# Fitting a minibinder to a winged helix-turn-helix domain

The surface this binder covers is a patch of helices and loops, where aromatic and aliphatic side chains lie beside arginines and exposed backbone. It belongs to a winged helix-turn-helix domain-containing protein from Sphingomonas.

Target: MTLGDLRIDPVERRVEREGRAIALLPREYALLLHLARSAGRSIAREELLAAVWGLRFDPGTNVVEVHVSRLRAKLDRGFAAPMLVTDKGRGYRLIARADPQP

Starting binder, a 93-residue helical minibinder: SEEEERRRRELGLEELAKAEATLTRVIRRALEYEPDDEEAEELIRAITRYFARRFVKRYGGVDEEEVRRRIRSVLRRALGRYKRRRRRRRRRQ

All structures and binding outcomes here are computer predictions, not measurements. Each round alters the best design so far and is compared with it. Swaps are always in the binder, and the residues they contact are the target's.

## Round 1

Q: Binder R29, in helix 1, hydrogen-bonds to the backbone of target A51 and V52 and rests on W53 and G54. Loop residue D36 forms a salt bridge with R70. Would R29→W/D36→E tighten or loosen the predicted grip?

A: Loosen it greatly, leaving no reliable pose. Tryptophan probably cannot reproduce arginine's hydrogen bonds, and glutamate's extra length may also matter.

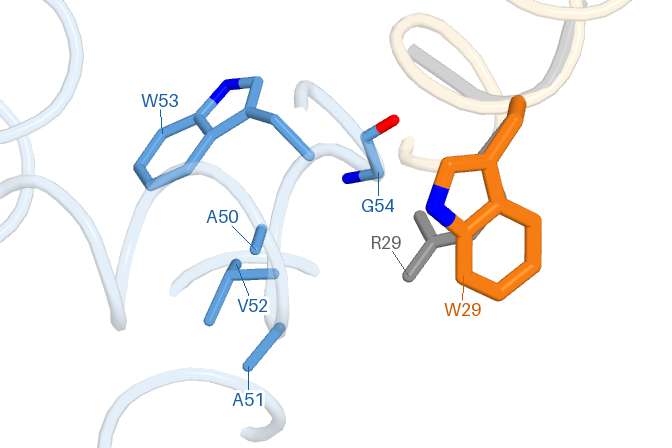
R29→W overlaid on the earlier pose near target A51, V52 and W53, with the old side chain gray, the new one orange and target residues blue. Dashes in these pictures mark polar contacts in a single prediction; the description keeps to bonds found in a majority of the models.

## Round 2

Q: Binder A30's backbone hydrogen-bonds to target R27, and F51, in helix 2, lies against F57. Does A30→R/F51→W reduce predicted binding?

A: Yes, sharply, and no convincing complex forms. Both swaps add bulk, so crowding is plausible.

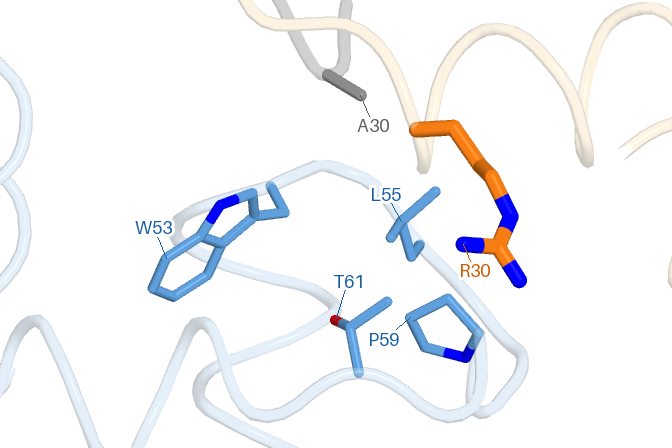
A30→R overlaid on the earlier pose near target W53 and L55.

## Round 3

Q: Binder L31 grazes target R27, while L43, in helix 2, nestles against W53 and V63. Should L31→M/L43→K be avoided?

A: Yes, predicted binding collapses and the pose becomes uncertain. Placing lysine's charge on a hydrophobic patch is the likelier cause.

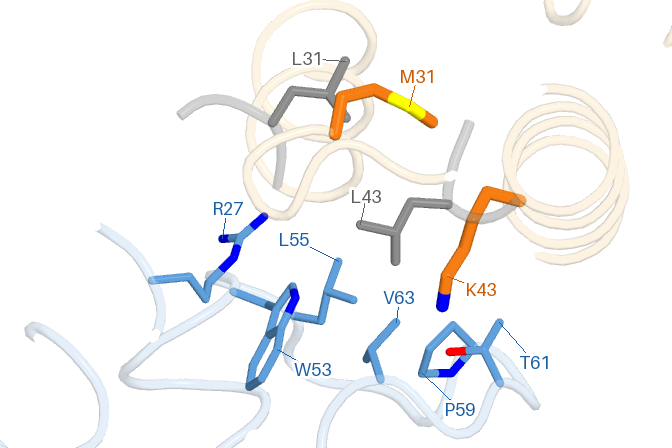
L31→M/L43→K overlaid on the earlier pose near target R27, W53 and V63.

## Round 4

Q: Binder loop residue Y33 covers target P26, R27 and A30, and A46, in helix 2, touches P59. Is the Y33→M/A46→S variant predicted to bind more strongly?

A: Yes, it appears to, and both swaps are carried forward. M33 and S46 keep those contacts. Binder E42 gains a hydrogen bond to T61, E39 packs against H67 and Y50 reaches P59. Binder R29 loses its bonds to A51 and V52 but also its unfavorable closeness to R27. Flexible methionine may let helix 2 settle better, though neither swap is tested alone.

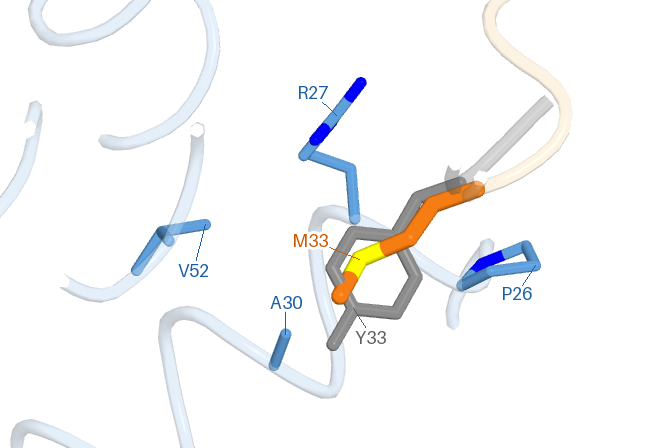
Y33→M beside target P26, R27 and A30.

## Round 5

Q: In helix 2, binder E39 pairs with target R27 and hydrogen-bonds to W53 and H67, while E42 bonds to T61. What is the verdict on E39→W/E42→S: help, hindrance or neither?

A: A major hindrance, by prediction. W39 leans on V63 and H67, and S42 hardly reaches T61. Hydrophobic contact apparently cannot replace the lost polar network.

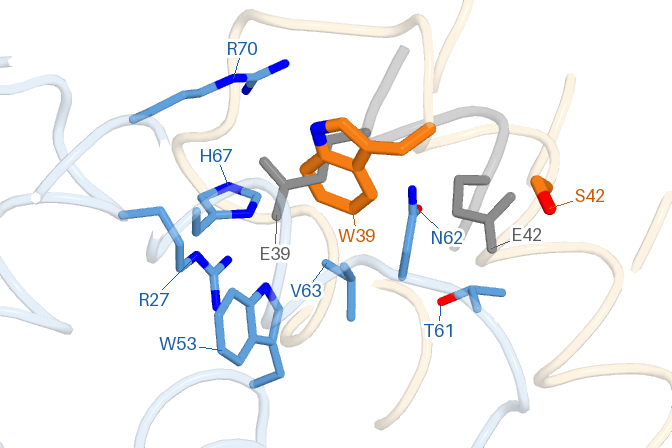
E39→W/E42→S among target R27, T61, V63 and H67.

## Round 6

Q: Binder D36 and E39 form salt bridges with target R70 and R27, respectively. Suppose someone swaps in D36→Y/E39→Y. Is that an upgrade?

A: No, a steep predicted downgrade, with no dependable pose. Neutral rings probably leave both arginines short of charged partners.

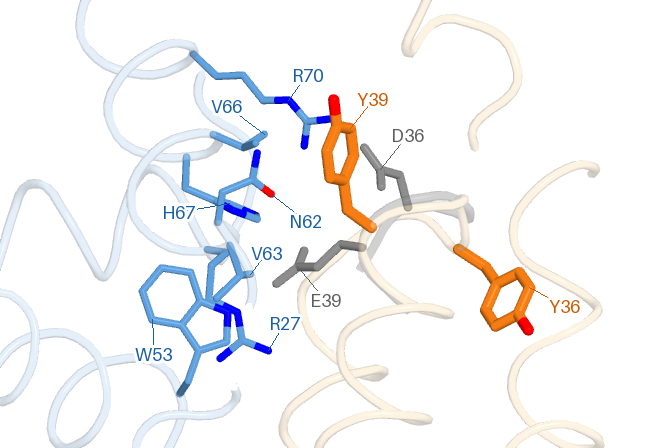
D36→Y/E39→Y near target R27, H67 and R70.

## Round 7

Q: Binder L43 sits on target W53 and V63, and Y50, in helix 2, spans F57, D58 and P59. Would L43→W/Y50→T tighten or loosen the modelled grip?

A: Loosen it severely, and the binder finds no clear placement. Tryptophan may overfill one site while threonine underfills the other.

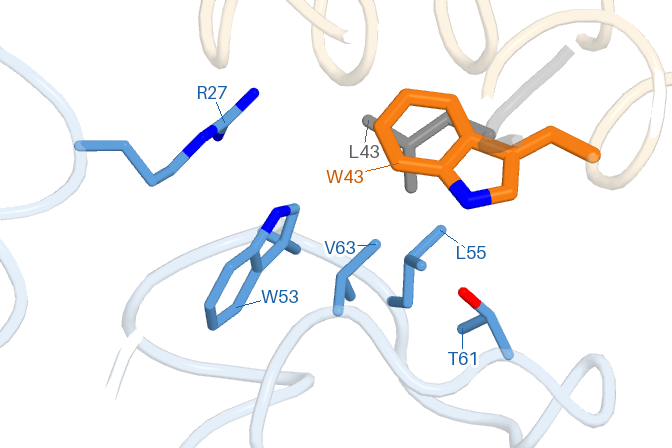
L43→W overlaid on the earlier pose near target W53 and V63.

## Round 8

Q: Binder D36 pairs with target R70, while R91, in helix 3, has no lasting contact. Does D36→S/R91→A reduce predicted binding?

A: Yes, heavily, and no trustworthy pose remains. Suspicion falls on serine, which cannot form the salt bridge.

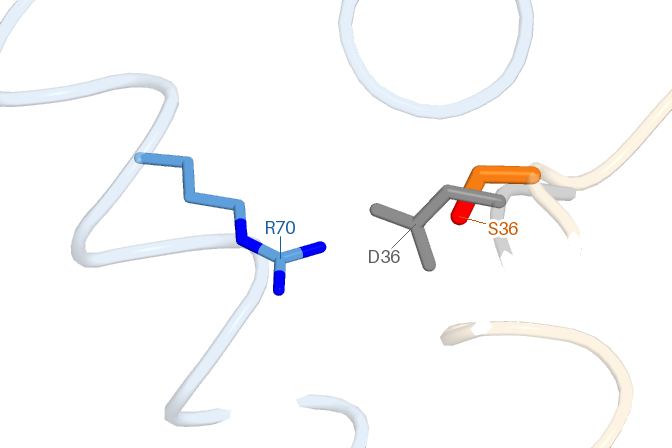
D36→S beside target R70.

## Round 9

Q: Binder E5 and I27, both in helix 1, make no steady contact with the target. Should E5→K/I27→A be avoided?

A: No, it boosts predicted binding, and both swaps are kept. Neither new residue engages the target, but binder R29 regains its bonds to A51 and V52, and its backbone bonds to R27. The effect seems indirect, perhaps through how helix 1 sits.

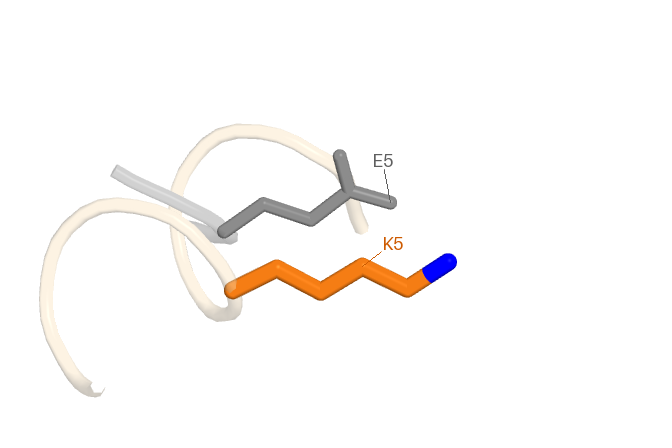
E5→K with the old binder overlaid on the new pose, and no target residue close enough to draw.

## Round 10

Q: Binder R29 again bonds to the backbone of target A51 and V52, while G80, in helix 3, makes no regular contact. Is R29→E/G80→R predicted to bind more strongly?

A: No, it appears far weaker. E29 only brushes G54 and R56, R80 stays uninvolved, and binder R25 nears the like charge of R56. Glutamate cannot donate hydrogen bonds to backbone carbonyls, which likely contributes.

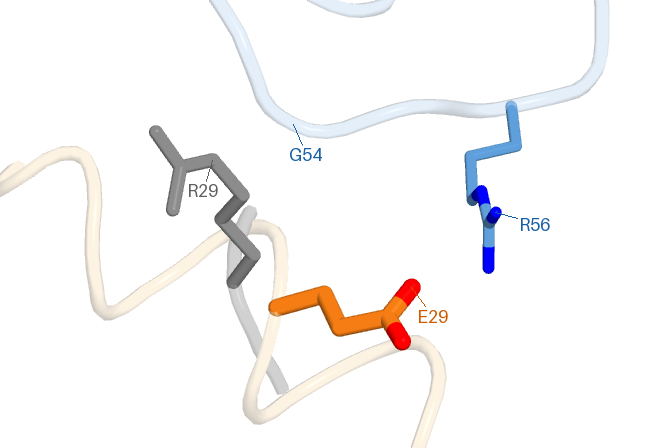
R29→E near target G54 and R56, with the old binder overlaid on the new pose.

## Round 11

Q: Binder V67 and R86, in helix 3, have no steady target partners. Is V67→A/R86→Y a help, a hindrance or neither?

A: A large predicted hindrance. Both positions stay off the interface, yet binder R29 loses its hold on A51, V52 and W53. The contacts do not explain how the change travels.

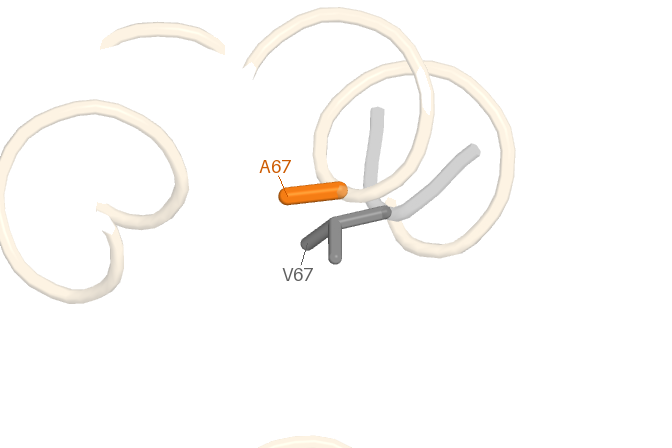
V67→A, with no target residue close enough to draw.

## Round 12

Q: Binder D36 pairs with target R70, and E39 links R27, W53 and H67. Would D36→N/E39→D be an upgrade?

A: No, a predicted downgrade. N36 scarcely meets R70, which pairs with D39 instead, and binder R29 loses its bonds to A51 and V52. Aspartate seems too short for glutamate's network.

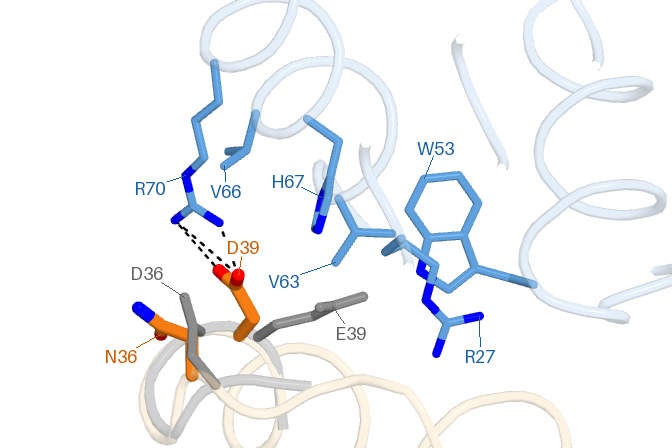
D36→N/E39→D near target R27, H67 and R70.

## Round 13

Q: Binder E14, in helix 1, has no stable target contact, while D36 pairs with target R70. Would E14→A/D36→S tighten or loosen the predicted grip?

A: Loosen it drastically, with no credible pose. D36→S now gives this result alongside two different off-interface swaps, strengthening the case for aspartate.

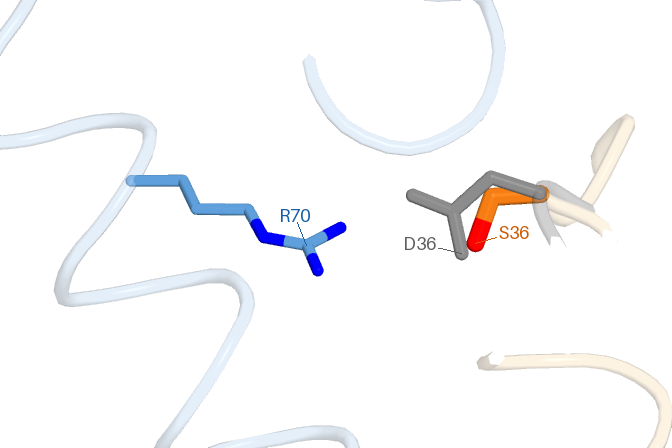
D36→S overlaid on the earlier pose beside target R70.

## Round 14

Q: Binder R49, in helix 2, hydrogen-bonds to the backbone of target G60, and Y50 covers F57, D58 and P59. Does R49→F/Y50→H reduce predicted binding?

A: Yes, greatly, and the pose is unresolved. Phenylalanine cannot make that bond, and the smaller, more polar histidine may cover the loop poorly.

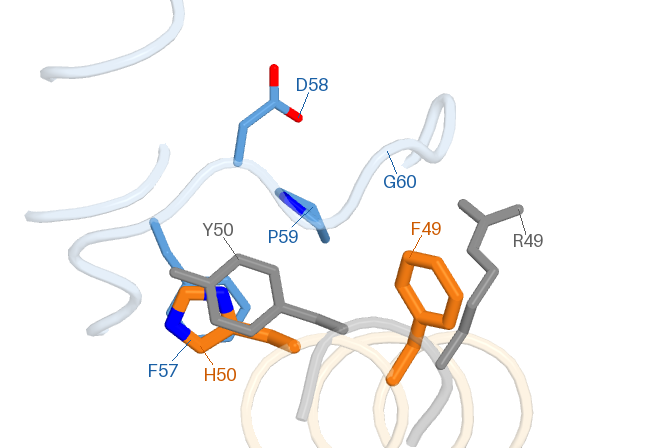
R49→F/Y50→H along target F57, D58, P59 and G60.

## Round 15

Q: Binder R29 holds the target stretch from A51 to G54, and loop residue E34 touches P26. Should R29→E/E34→G be avoided?

A: Yes, predicted binding drops. E29 only skims R27, W53 and G54, G34 loses contact, and binder A30 lets go of W53. The missing arginine is again a likely cause.

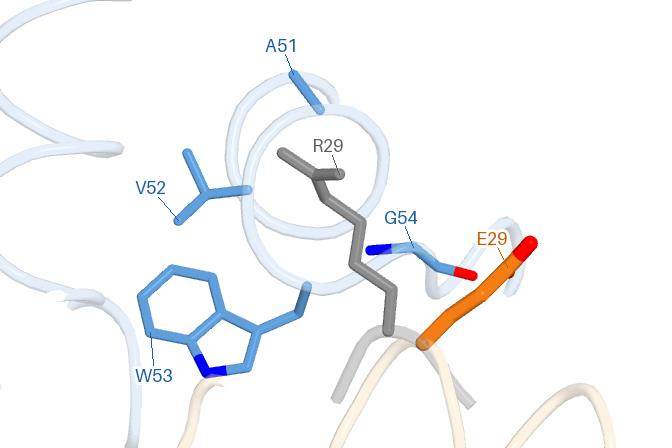
R29→E near target A51, V52, W53 and G54.

## Round 16

Q: Binder V26, in helix 1, lightly touches target G54 and L55, while E39 links R27, W53 and H67. Is V26→F/E39→D predicted to bind more strongly?

A: No, much more weakly. F26 reaches F57, but D39 again turns to R70, and binder R29 and A30 lose contacts with W53. One new aromatic contact does not seem to offset these losses.

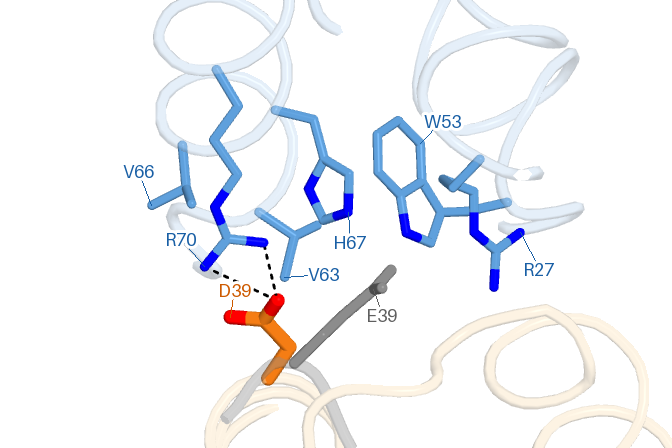
E39→D among target R27, W53, H67 and R70.

## Round 17

Q: Binder R29 bonds to the backbone of target A51 and V52, and M33 covers P26, R27 and A30. Is R29→E/M33→Y a help, a hindrance or neither?

A: A severe predicted hindrance. Y33 covers the same residues, and E29 forms a salt bridge with R56. That pair is apparently a poor trade for arginine's backbone bonds, though restoring tyrosine may also cost something.

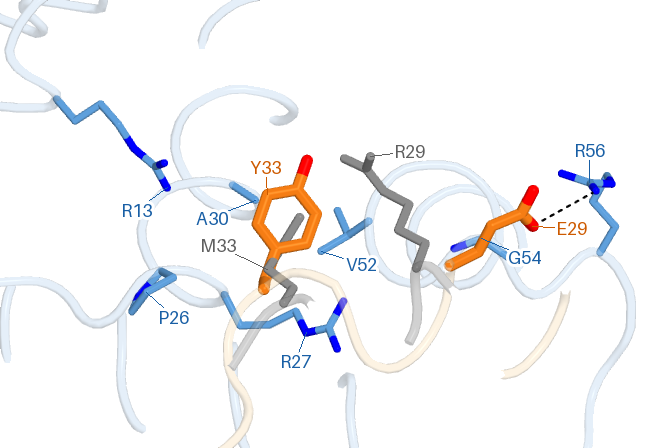
R29→E/M33→Y near target P26, R27, A30 and R56.

## Round 18

Q: Binder E34 touches target P26, while E42 hydrogen-bonds to T61 and lies against V63. Suppose someone swaps in E34→M/E42→L. Is that an upgrade?

A: No, a predicted downgrade. M34 leaves P26, L42 keeps only V63, and binder R29 loses its bonds to A51 and V52. Leucine's inability to bond with T61 may be partly responsible.

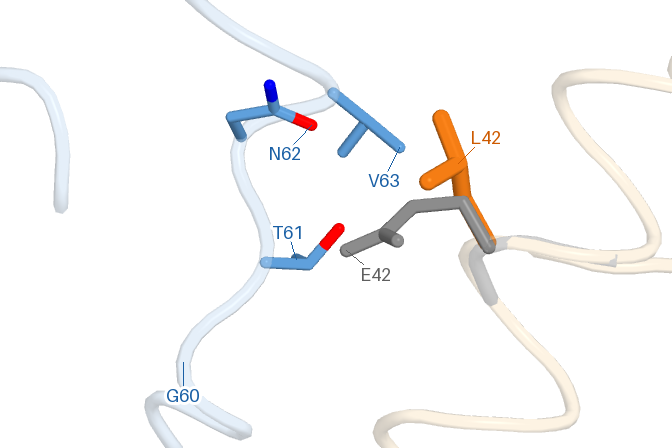
E42→L beside target T61 and V63.

## Round 19

Q: Binder R29 grips target A51 through G54, and M33 rests on P26, R27 and A30. Would R29→V/M33→L tighten or loosen the predicted grip?

A: Loosen it greatly, and the binder docks differently. V29 meets W53, L55 and V63, while L33 moves to V63, V66 and R70. Without arginine's directional bonds, the binder may slide to other hydrophobic contacts.

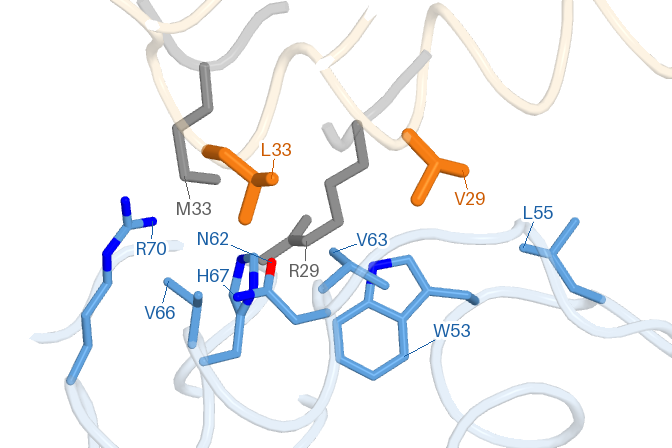
R29→V/M33→L near target W53, L55, V63 and R70, with the old binder overlaid on the new pose.

## What this target wants

The best design overall comes from round 9 and carries E5→K/I27→A/Y33→M/A46→S. It is predicted to bind better than the start, with a confidently modelled interface.

Final binder: SEEEKRRRRELGLEELAKAEATLTRVARRALEMEPDDEEAEELIRSITRYFARRFVKRYGGVDEEEVRRRIRSVLRRALGRYKRRRRRRRRRQ

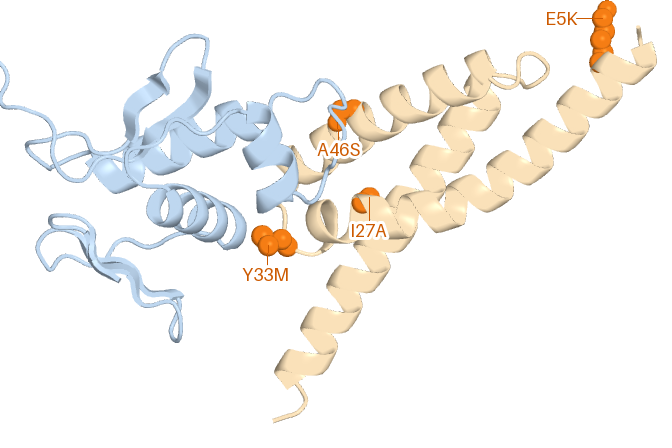
The final complex, with the target pale blue, the binder pale orange and side chains that differ from the start as orange spheres.

Because the swaps come in pairs, single-position preferences are inferences. The predictions favor arginine at binder position 29, bonding to the backbone of target A51 and V52. They also favor acids of the right length: D36 for target R70, E39 for R27, W53 and H67, and E42 for T61.

Around these, they favor a small residue at binder position 30, leucine at 43 against target W53 and V63, and methionine at 33 together with serine at 46. Binder R49, Y50 and F51 provide a hydrogen-bond donor and two aromatic rings for the target loop from F57 to G60.

The predictions argue against replacing binder R29, neutralizing or resizing those acids, and adding bulk or charge at 30 or 43. Positions away from the interface also need care, since swaps there move predicted binding in both directions.